# Side-chain substitutions in a nanobody against an octopus F5/8 type C domain-containing protein

Target: MCSLIQDKTRVRVSSVLNRDVKQFGKSGLFDCRDDTCWNSSEGTPQWILVDLGIQAEIKEIAISFQGGFAGKDCWIETSSSVNSNELKYLCKFYPEDNSTLQIFPLKESPTAQLIKIVFHTSTDFYGRIIVYKLDIIGVDLTEK

Starting nanobody: EVQLVESGGGLVQAGGSLRLSCVASGILGDSFYMAWYRQPPGNERDWVATIADDYYRYADSVKGRFTVSRDNAKNTLYLQMNSLEPEDTATYYCWDVRKNIWGQGTLVTVSS

The two are predicted to dock like this:
């Protein structure tokens, strides 16, 4: 089992604070820097859509928030298709409102290329979500 | 452009009280969306409280002991800290949520 985030991985996010993609955009999710983050605009829901660029068996989601701006009622959607219209609900998860790296094992280890992480509600009243790290752990099925 | 300056920190004995101030120099806009964070020595910055217009939210560790308030005419955010405990020792920062602007911090030391 290893990180599924690779150079071919592509990500989209629901929104970015003040549209400042350089400071608060999606690149802060995977750059291995503790001082960069994705910082959403106001409103609910917020989401991250990850295209792994490969077929994989998804085992875990690892995520750290900024306390006070964490996901509250959240869920995962996945698809083995590159078409986001084919995303299907997988499971709910409920982060703690702090800045620690939190690990969420996925039931039944689905096979997917697309993973959408939905923050349906936030611990923040105006719906802001701040994520410092996101990792997706599993088994690369594109084979040899 | 907004700059934030915290004050009111100091040394206090357990059970005591302090009131912190965060003064904004500049225009905060037409809504008030700010937070207090604290950084204990050698640790990461922890969330304390958020004020979003008329909405207030507190971390569980301070609920019932700390109160956030504001004075819009003075562009000032306050943190009233009561029943202080040694674990409340930290540098306290205010933060403008929309602009991502942090103050420089004010140190609070709670002795046992």
């Amino acid at each position: 089992m290893c990180s599924l985030i690779q150079d071919k991985t592509r990500v989209r996010v629901s929104s970015v604070l003040n549209r400042d993609v350089k400071q608060f955009g999606k690149s802060g999710l995977f750059d291995c820097r503790d001082d960069t983050c994705w910082n959403s605009s106001e409103g609910t829901p917020q989401w991250i859509l990850v295209d792994l660029g490969i077929q994989a068996e998804i085992k875990e989601i690892a995520i750290s928030f900024q306390g006070g701006f964490a996901g509250k009622d959240c869920w995962i959607e996945t698809s083995s298709s590159v078409n986001s219209n084919e995303l299907k609900y997988l499971c709910k998860f409920y982060p703690e409102d702090n800045s620690t790296l939190q690990i969420f094992p996925l039931k039944e280890s689905p096979t997917a290329q697309l993973i959408k992480i939905v923050f349906h509600t936030s611990t923040d009243f105006y719906g802001r979500i701040i994520v410092y790290k996101l990792d997706i752990i599993g088994v690369d099925l594109t084979e040899k | 452009e907004v700059q934030l300056v915290e004050s009111g920190g100091g040394l206090v004995q357990a059970g005591g009280s302090l009131r912190l101030s965060c003064v904004a120099s500049g225009i905060l806009g037409d809504s008030f969306y700010m937070a207090w964070y604290r950084q204990p020595p050698g640790n990461e910055r922890d969330w304390v409280a958020t004020i979003a217009d008329d909405y207030y939210r507190y971390a569980d560790s301070v609920k019932g002991r700390f109160t956030v308030s504001r004075d819009n005419a003075k562009n000032t955010l306050y943190l009233q800290m009561n029943s202080l405990e040694p674990e409340d020792t930290a540098t306290y920062y205010c933060w403008d949520v929309r602009k991502n602007i942090w103050g420089q911090g004010t140190l609070v030391t709670v002795s046992s």

The site consists mostly of target loops, where aromatic Phe69, Phe125 and Tyr126 lie among charged Glu42, Asp97, Asp124 and Arg128. The nanobody meets them with CDR1, CDR2, CDR3 and part of its framework. Numbering is sequential along each chain rather than by an antibody scheme. Nothing here is assayed: all structures and binding effects are model predictions.

## Y33I

Binder Tyr33, in CDR1, rests against target Glu42, Phe69, Asp124, Tyr126 and Arg128 and hydrogen-bonds to Asp124. The isoleucine mutant greatly underperforms the starting design in silico. It has no reliable pose, perhaps because isoleucine offers neither a ring nor a hydroxyl.

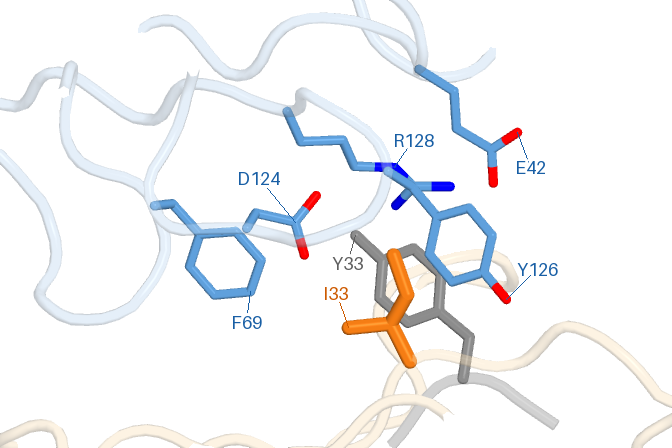
Y33I near Phe69, Asp124 and Tyr126, with the old side chain gray, the new one orange and target residues blue. Dashes in these pictures mark polar contacts in a single prediction; the text goes by what most predictions agree on, which may be fewer bonds.

## Y33K + D53Q

Lysine replaces the same tyrosine, while glutamine replaces CDR2 Asp53, which hydrogen-bonds to target Tyr126. The mutant ranks far worse. The model cannot place it confidently; losing Tyr33 may suffice, but the substitutions cannot be separated.

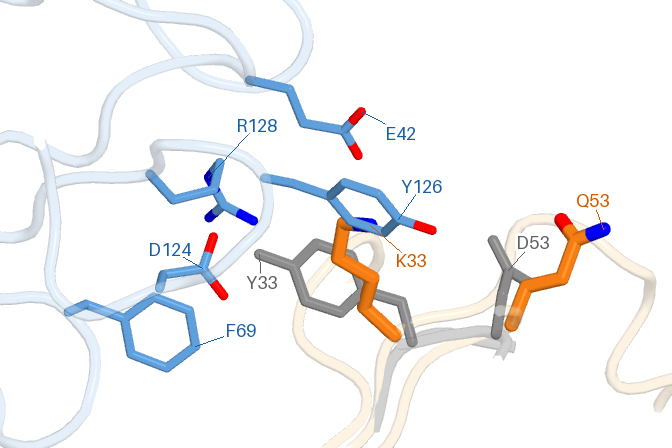
Y33K + D53Q laid onto the earlier pose, near target Phe69, Asp124 and Tyr126.

## T50V + Y55V

In CDR2, Thr50 only grazes target Asp124, and Tyr55 lies against target Phe125. The double mutant is predicted to boost binding and becomes the current lead. Val50 packs against Phe69, and Val55 keeps the Phe125 contact. Framework Asp46 and Trp47 gain hydrogen bonds to target Ser99 and the Asp97 backbone, respectively, although binder Tyr33 loses touch with Arg128, and Arg98 with Asn18. Exchanging a hydroxyl for a methyl beside Phe69 plausibly helps, but neither substitution is tested alone.

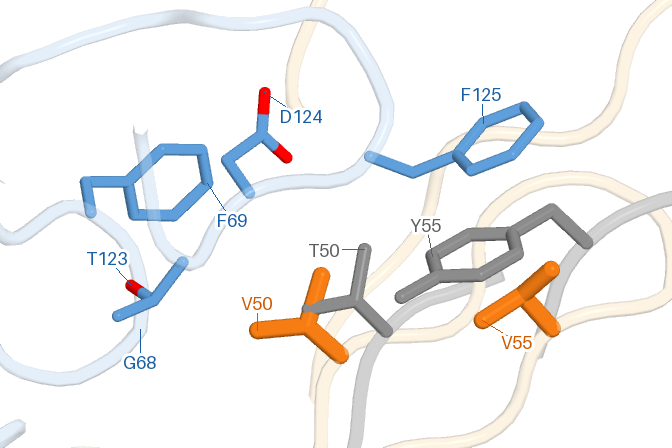
T50V + Y55V beside target Phe69, Asp124 and Phe125.

## N100I

CDR3 Asn100 sits against target Phe24. With isoleucine, the mutant outperforms the current lead in silico and replaces it. Ile100 touches both Phe24 and Leu17, a hydrophobic pair that probably suits a medium-sized aliphatic group better than a polar amide.

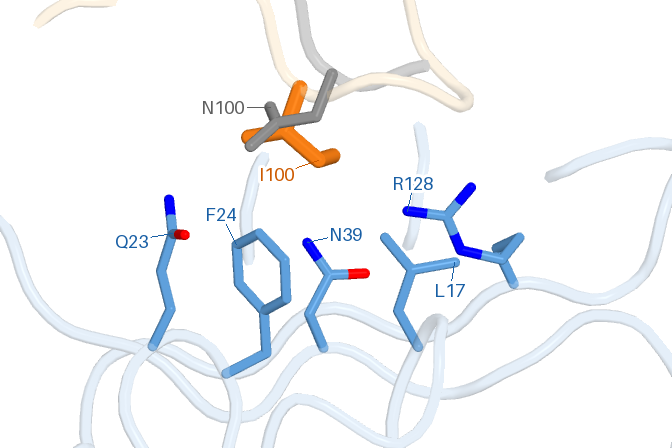
N100I with target Leu17, Phe24 and Asn39.

## Y33F

This substitution removes only the hydroxyl of Tyr33, which now contacts target Phe69, Asp124 and Tyr126. By the model, the mutant is far less likely to bind. No dependable pose emerges despite the retained ring, suggesting that the hydrogen bond to Asp124 is central.

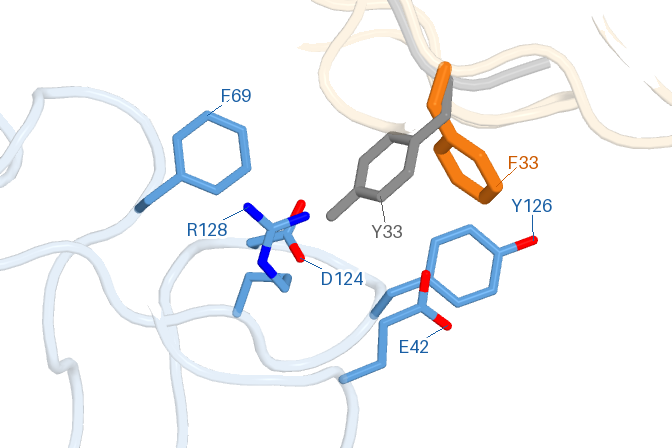
Y33F overlaid on the earlier pose, near target Phe69, Asp124 and Tyr126.

## D53W + V55Y

Tryptophan replaces Asp53, the partner of target Tyr126, and Val55, against target Phe125, reverts to tyrosine. The pair ranks far worse. Its pose is uncertain. Since the starting design accommodates Tyr55, the bulky Trp53 is the likelier cause, though this is not isolated.

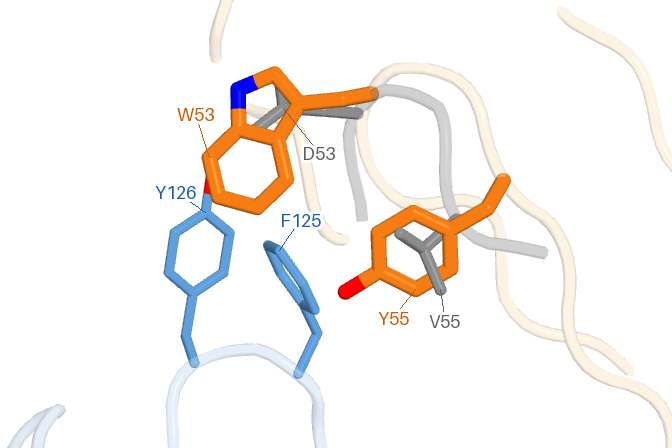
D53W + V55Y superimposed on the earlier pose, beside target Phe125 and Tyr126.

## W95Q

CDR3 Trp95 packs against target Gln66 and Phe69. Glutamine here is predicted to diminish binding sharply. The model finds no convincing pose, presumably because a flexible amide cannot replace the broad indole surface.

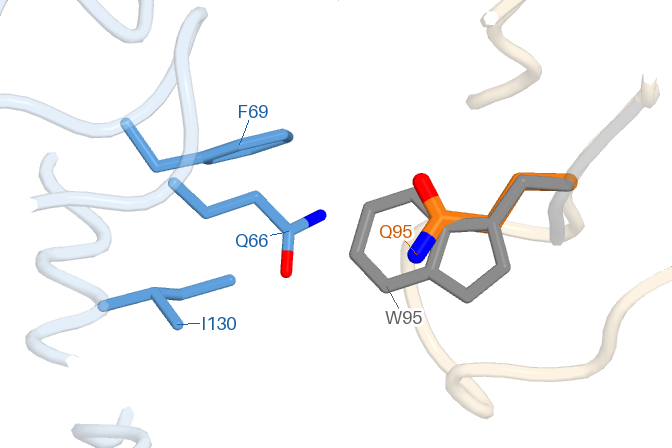
W95Q laid onto the earlier pose, with target Gln66, Phe69 and Ile130.

## V55A + R98A

Val55 touches target Phe125, while CDR3 Arg98 forms a salt bridge with target Glu42. The double alanine mutant underperforms in silico. Ala55 still reaches Phe125, but Ala98 only brushes the target, and binder Tyr33 and Val50 both lose Phe69. The missing salt bridge and looser packing may each contribute.

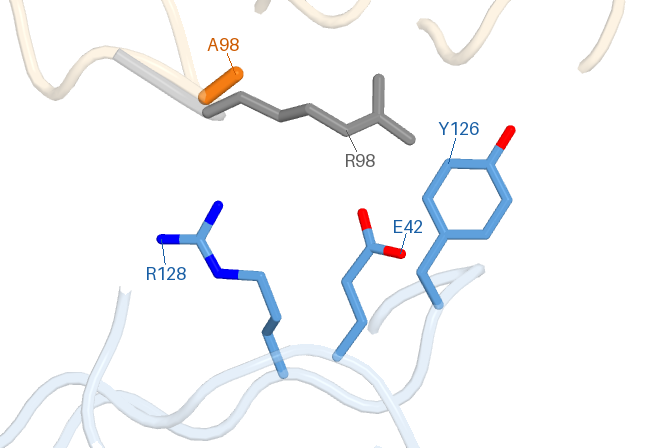
R98A near target Glu42, Tyr126 and Arg128.

## V97A

CDR3 Val97 contacts target Phe69, and its backbone hydrogen-bonds to target Arg128. The alanine mutant is more likely to bind, by the model, and becomes the current lead. Ala97 gives up Phe69 but keeps the backbone bond, while binder Trp95 regains its starting contact with target Ile130. A smaller neighbor may let the tryptophan settle better.

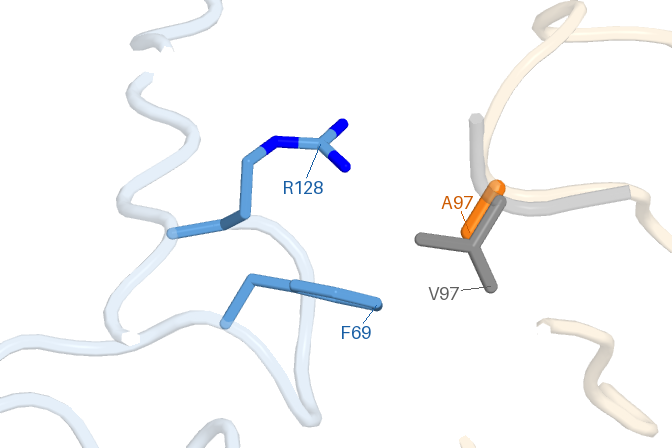
V97A with target Phe69 and Arg128.

## Y33S

Serine puts a much shorter hydroxyl-bearing side chain in place of Tyr33, the partner of target Phe69, Asp124 and Tyr126. This mutant ranks far worse. Ser33 merely grazes Tyr126, and the binder also loses the Val50 packing, Asp53 hydrogen bond and Arg98 salt bridge. A hydroxyl apparently needs the ring to carry it to Asp124.

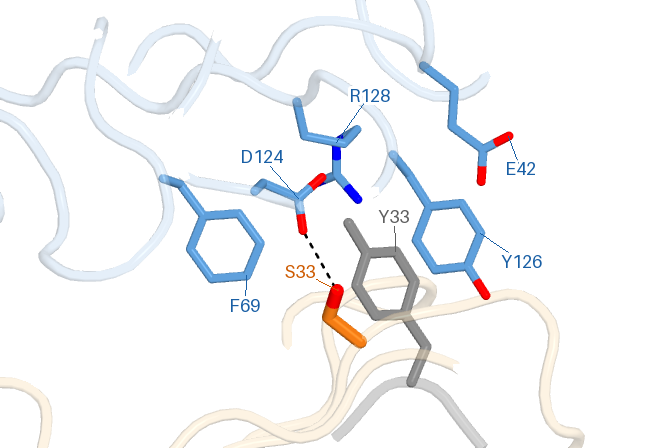
Y33S among target Phe69, Asp124 and Tyr126.

## R57Q + I100W

CDR2 Arg57 forms a salt bridge with target Asp97 and hydrogen-bonds to the backbones of Gly68 and Thr123; Ile100 touches target Leu17 and Phe24. Together the substitutions are predicted to diminish binding. Gln57 keeps only the Thr123 bond. Trp100 loses Leu17 but spreads over Phe24, Cys37, Asn39 and Ile130. That broader contact may fail to repay the lost charge pairing, or may itself fit poorly.

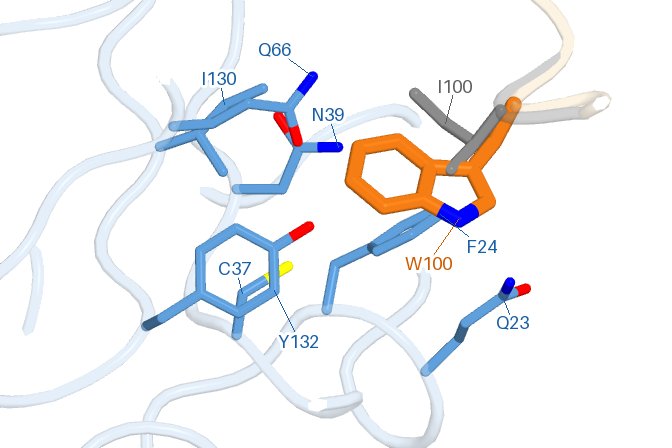
I100W near target Phe24, Cys37, Asn39 and Ile130.

## D53L + W95F

Asp53 hydrogen-bonds to target Tyr126, and Trp95 now spans target Gln66, Phe69 and Ile130. The mutant underperforms the current lead in silico. Leu53 trades the hydrogen bond for packing against Phe125, the smaller Phe95 misses Ile130, and Val50 loses Phe69. These losses seem to outweigh gains elsewhere, including a hydrogen bond from binder Tyr33 to Arg128.

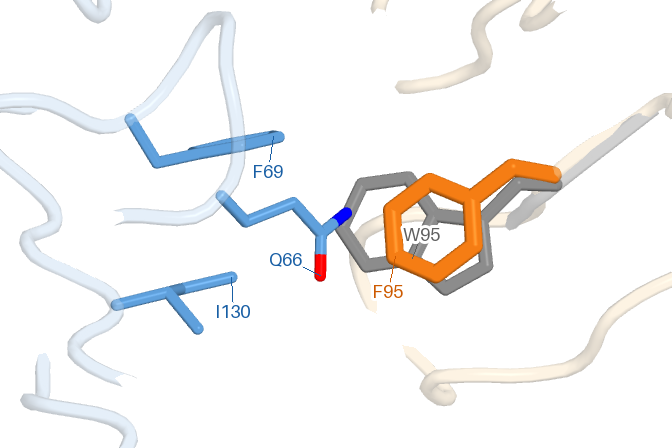
W95F against target Gln66, Phe69 and Ile130.

## W95F + A97L

Phenylalanine again replaces Trp95 at target Gln66, Phe69 and Ile130, while leucine replaces Ala97, whose backbone bonds to target Arg128. The model judges this mutant much less likely to bind. It has no trustworthy pose. Phe95 permits one in the previous mutant, so crowding by Leu97 is a reasonable but unproven explanation.

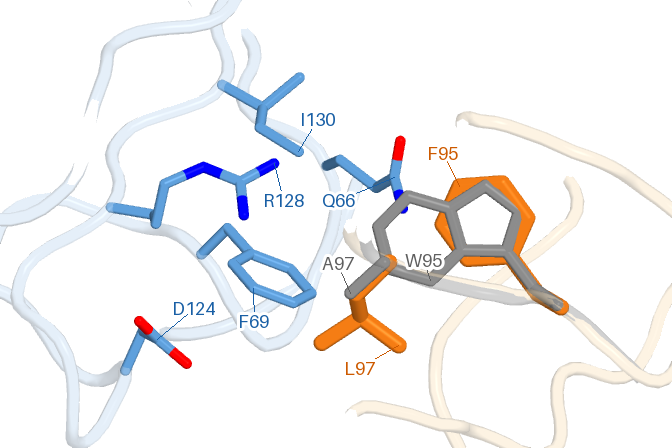
W95F + A97L overlaid on the earlier pose, near target Phe69, Arg128 and Ile130.

## R57S

Serine removes the long, charged side chain linking Arg57 to target Gly68, Asp97 and Thr123. The substitution is predicted to diminish binding greatly. Ser57 makes no persistent contact, and binder Tyr33, Asp46 and Ala52 each lose some packing. Arginine's reach and charge probably steady the surrounding interface.

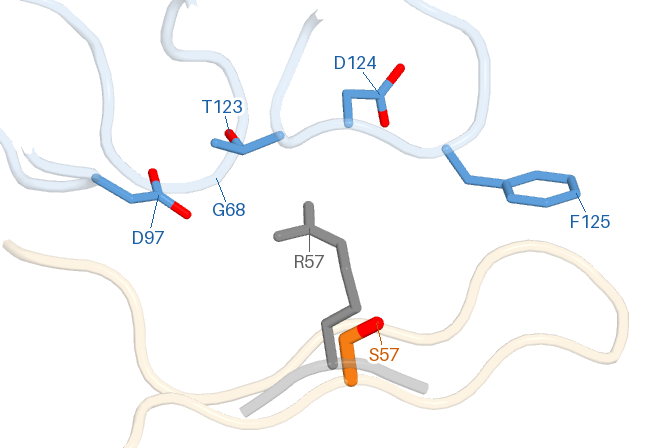
R57S near target Gly68, Asp97 and Thr123.

## Y33Q

Glutamine offers a hydrogen-bonding amide where Tyr33 meets target Phe69, Asp124 and Tyr126. The mutant ranks far worse. Gln33 finds no lasting partner and the pose shifts, consistent with a need for both ring and hydroxyl.

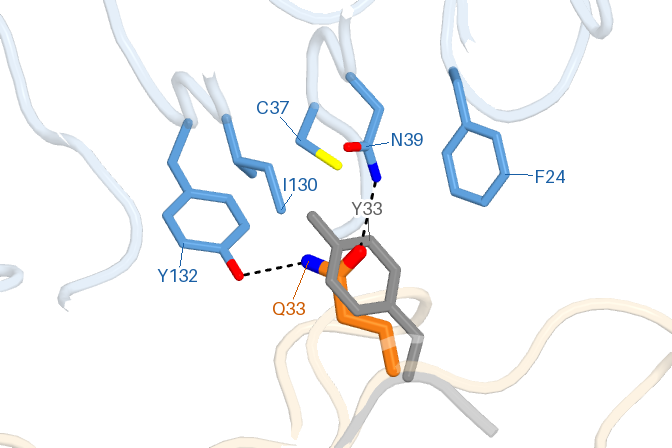
Y33Q with the old binder laid onto the new pose, near target Phe24, Asn39 and Ile130.

## The resulting design

The best design carries T50V + Y55V + V97A + N100I. It far outperforms the starting nanobody in silico, and its interface is predicted with confidence.

Final nanobody: EVQLVESGGGLVQAGGSLRLSCVASGILGDSFYMAWYRQPPGNERDWVAVIADDVYRYADSVKGRFTVSRDNAKNTLYLQMNSLEPEDTATYYCWDARKIIWGQGTLVTVSS

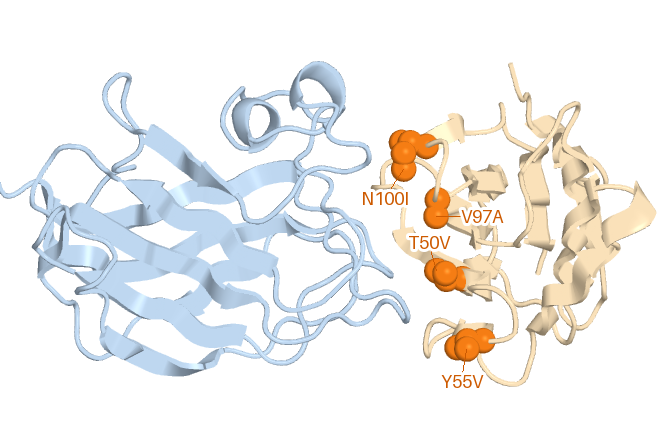
The final complex, with the target pale blue, the binder pale orange and substituted side chains as orange spheres.

## What this target wants from a binder

The predictions favor an interface carried by binder Tyr33, Arg57 and Trp95. Position 33 needs a ring against target Phe69 and Tyr126, with a hydroxyl reaching Asp124. Position 57 needs a long cation for target Asp97 and nearby backbone, and position 95 a broad aromatic across Gln66, Phe69 and Ile130. Framework Tyr37, Asp46 and Trp47 also contact the target but are untested.

Around these, the model prefers modest nonpolar side chains: isoleucine at 100 against target Leu17 and Phe24, alanine at 97, and, as a pair, valines at 50 and 55 against Phe69 and Phe125. Binder Asp53 and Arg98 seem worth keeping for target Tyr126 and Glu42, although they are changed only in double mutants.

The predictions argue against replacing Tyr33, shortening Arg57 or making position 95 polar. More tentatively, they discourage bulk at 53, 97 and 100: a larger side chain can add contacts without improving the design.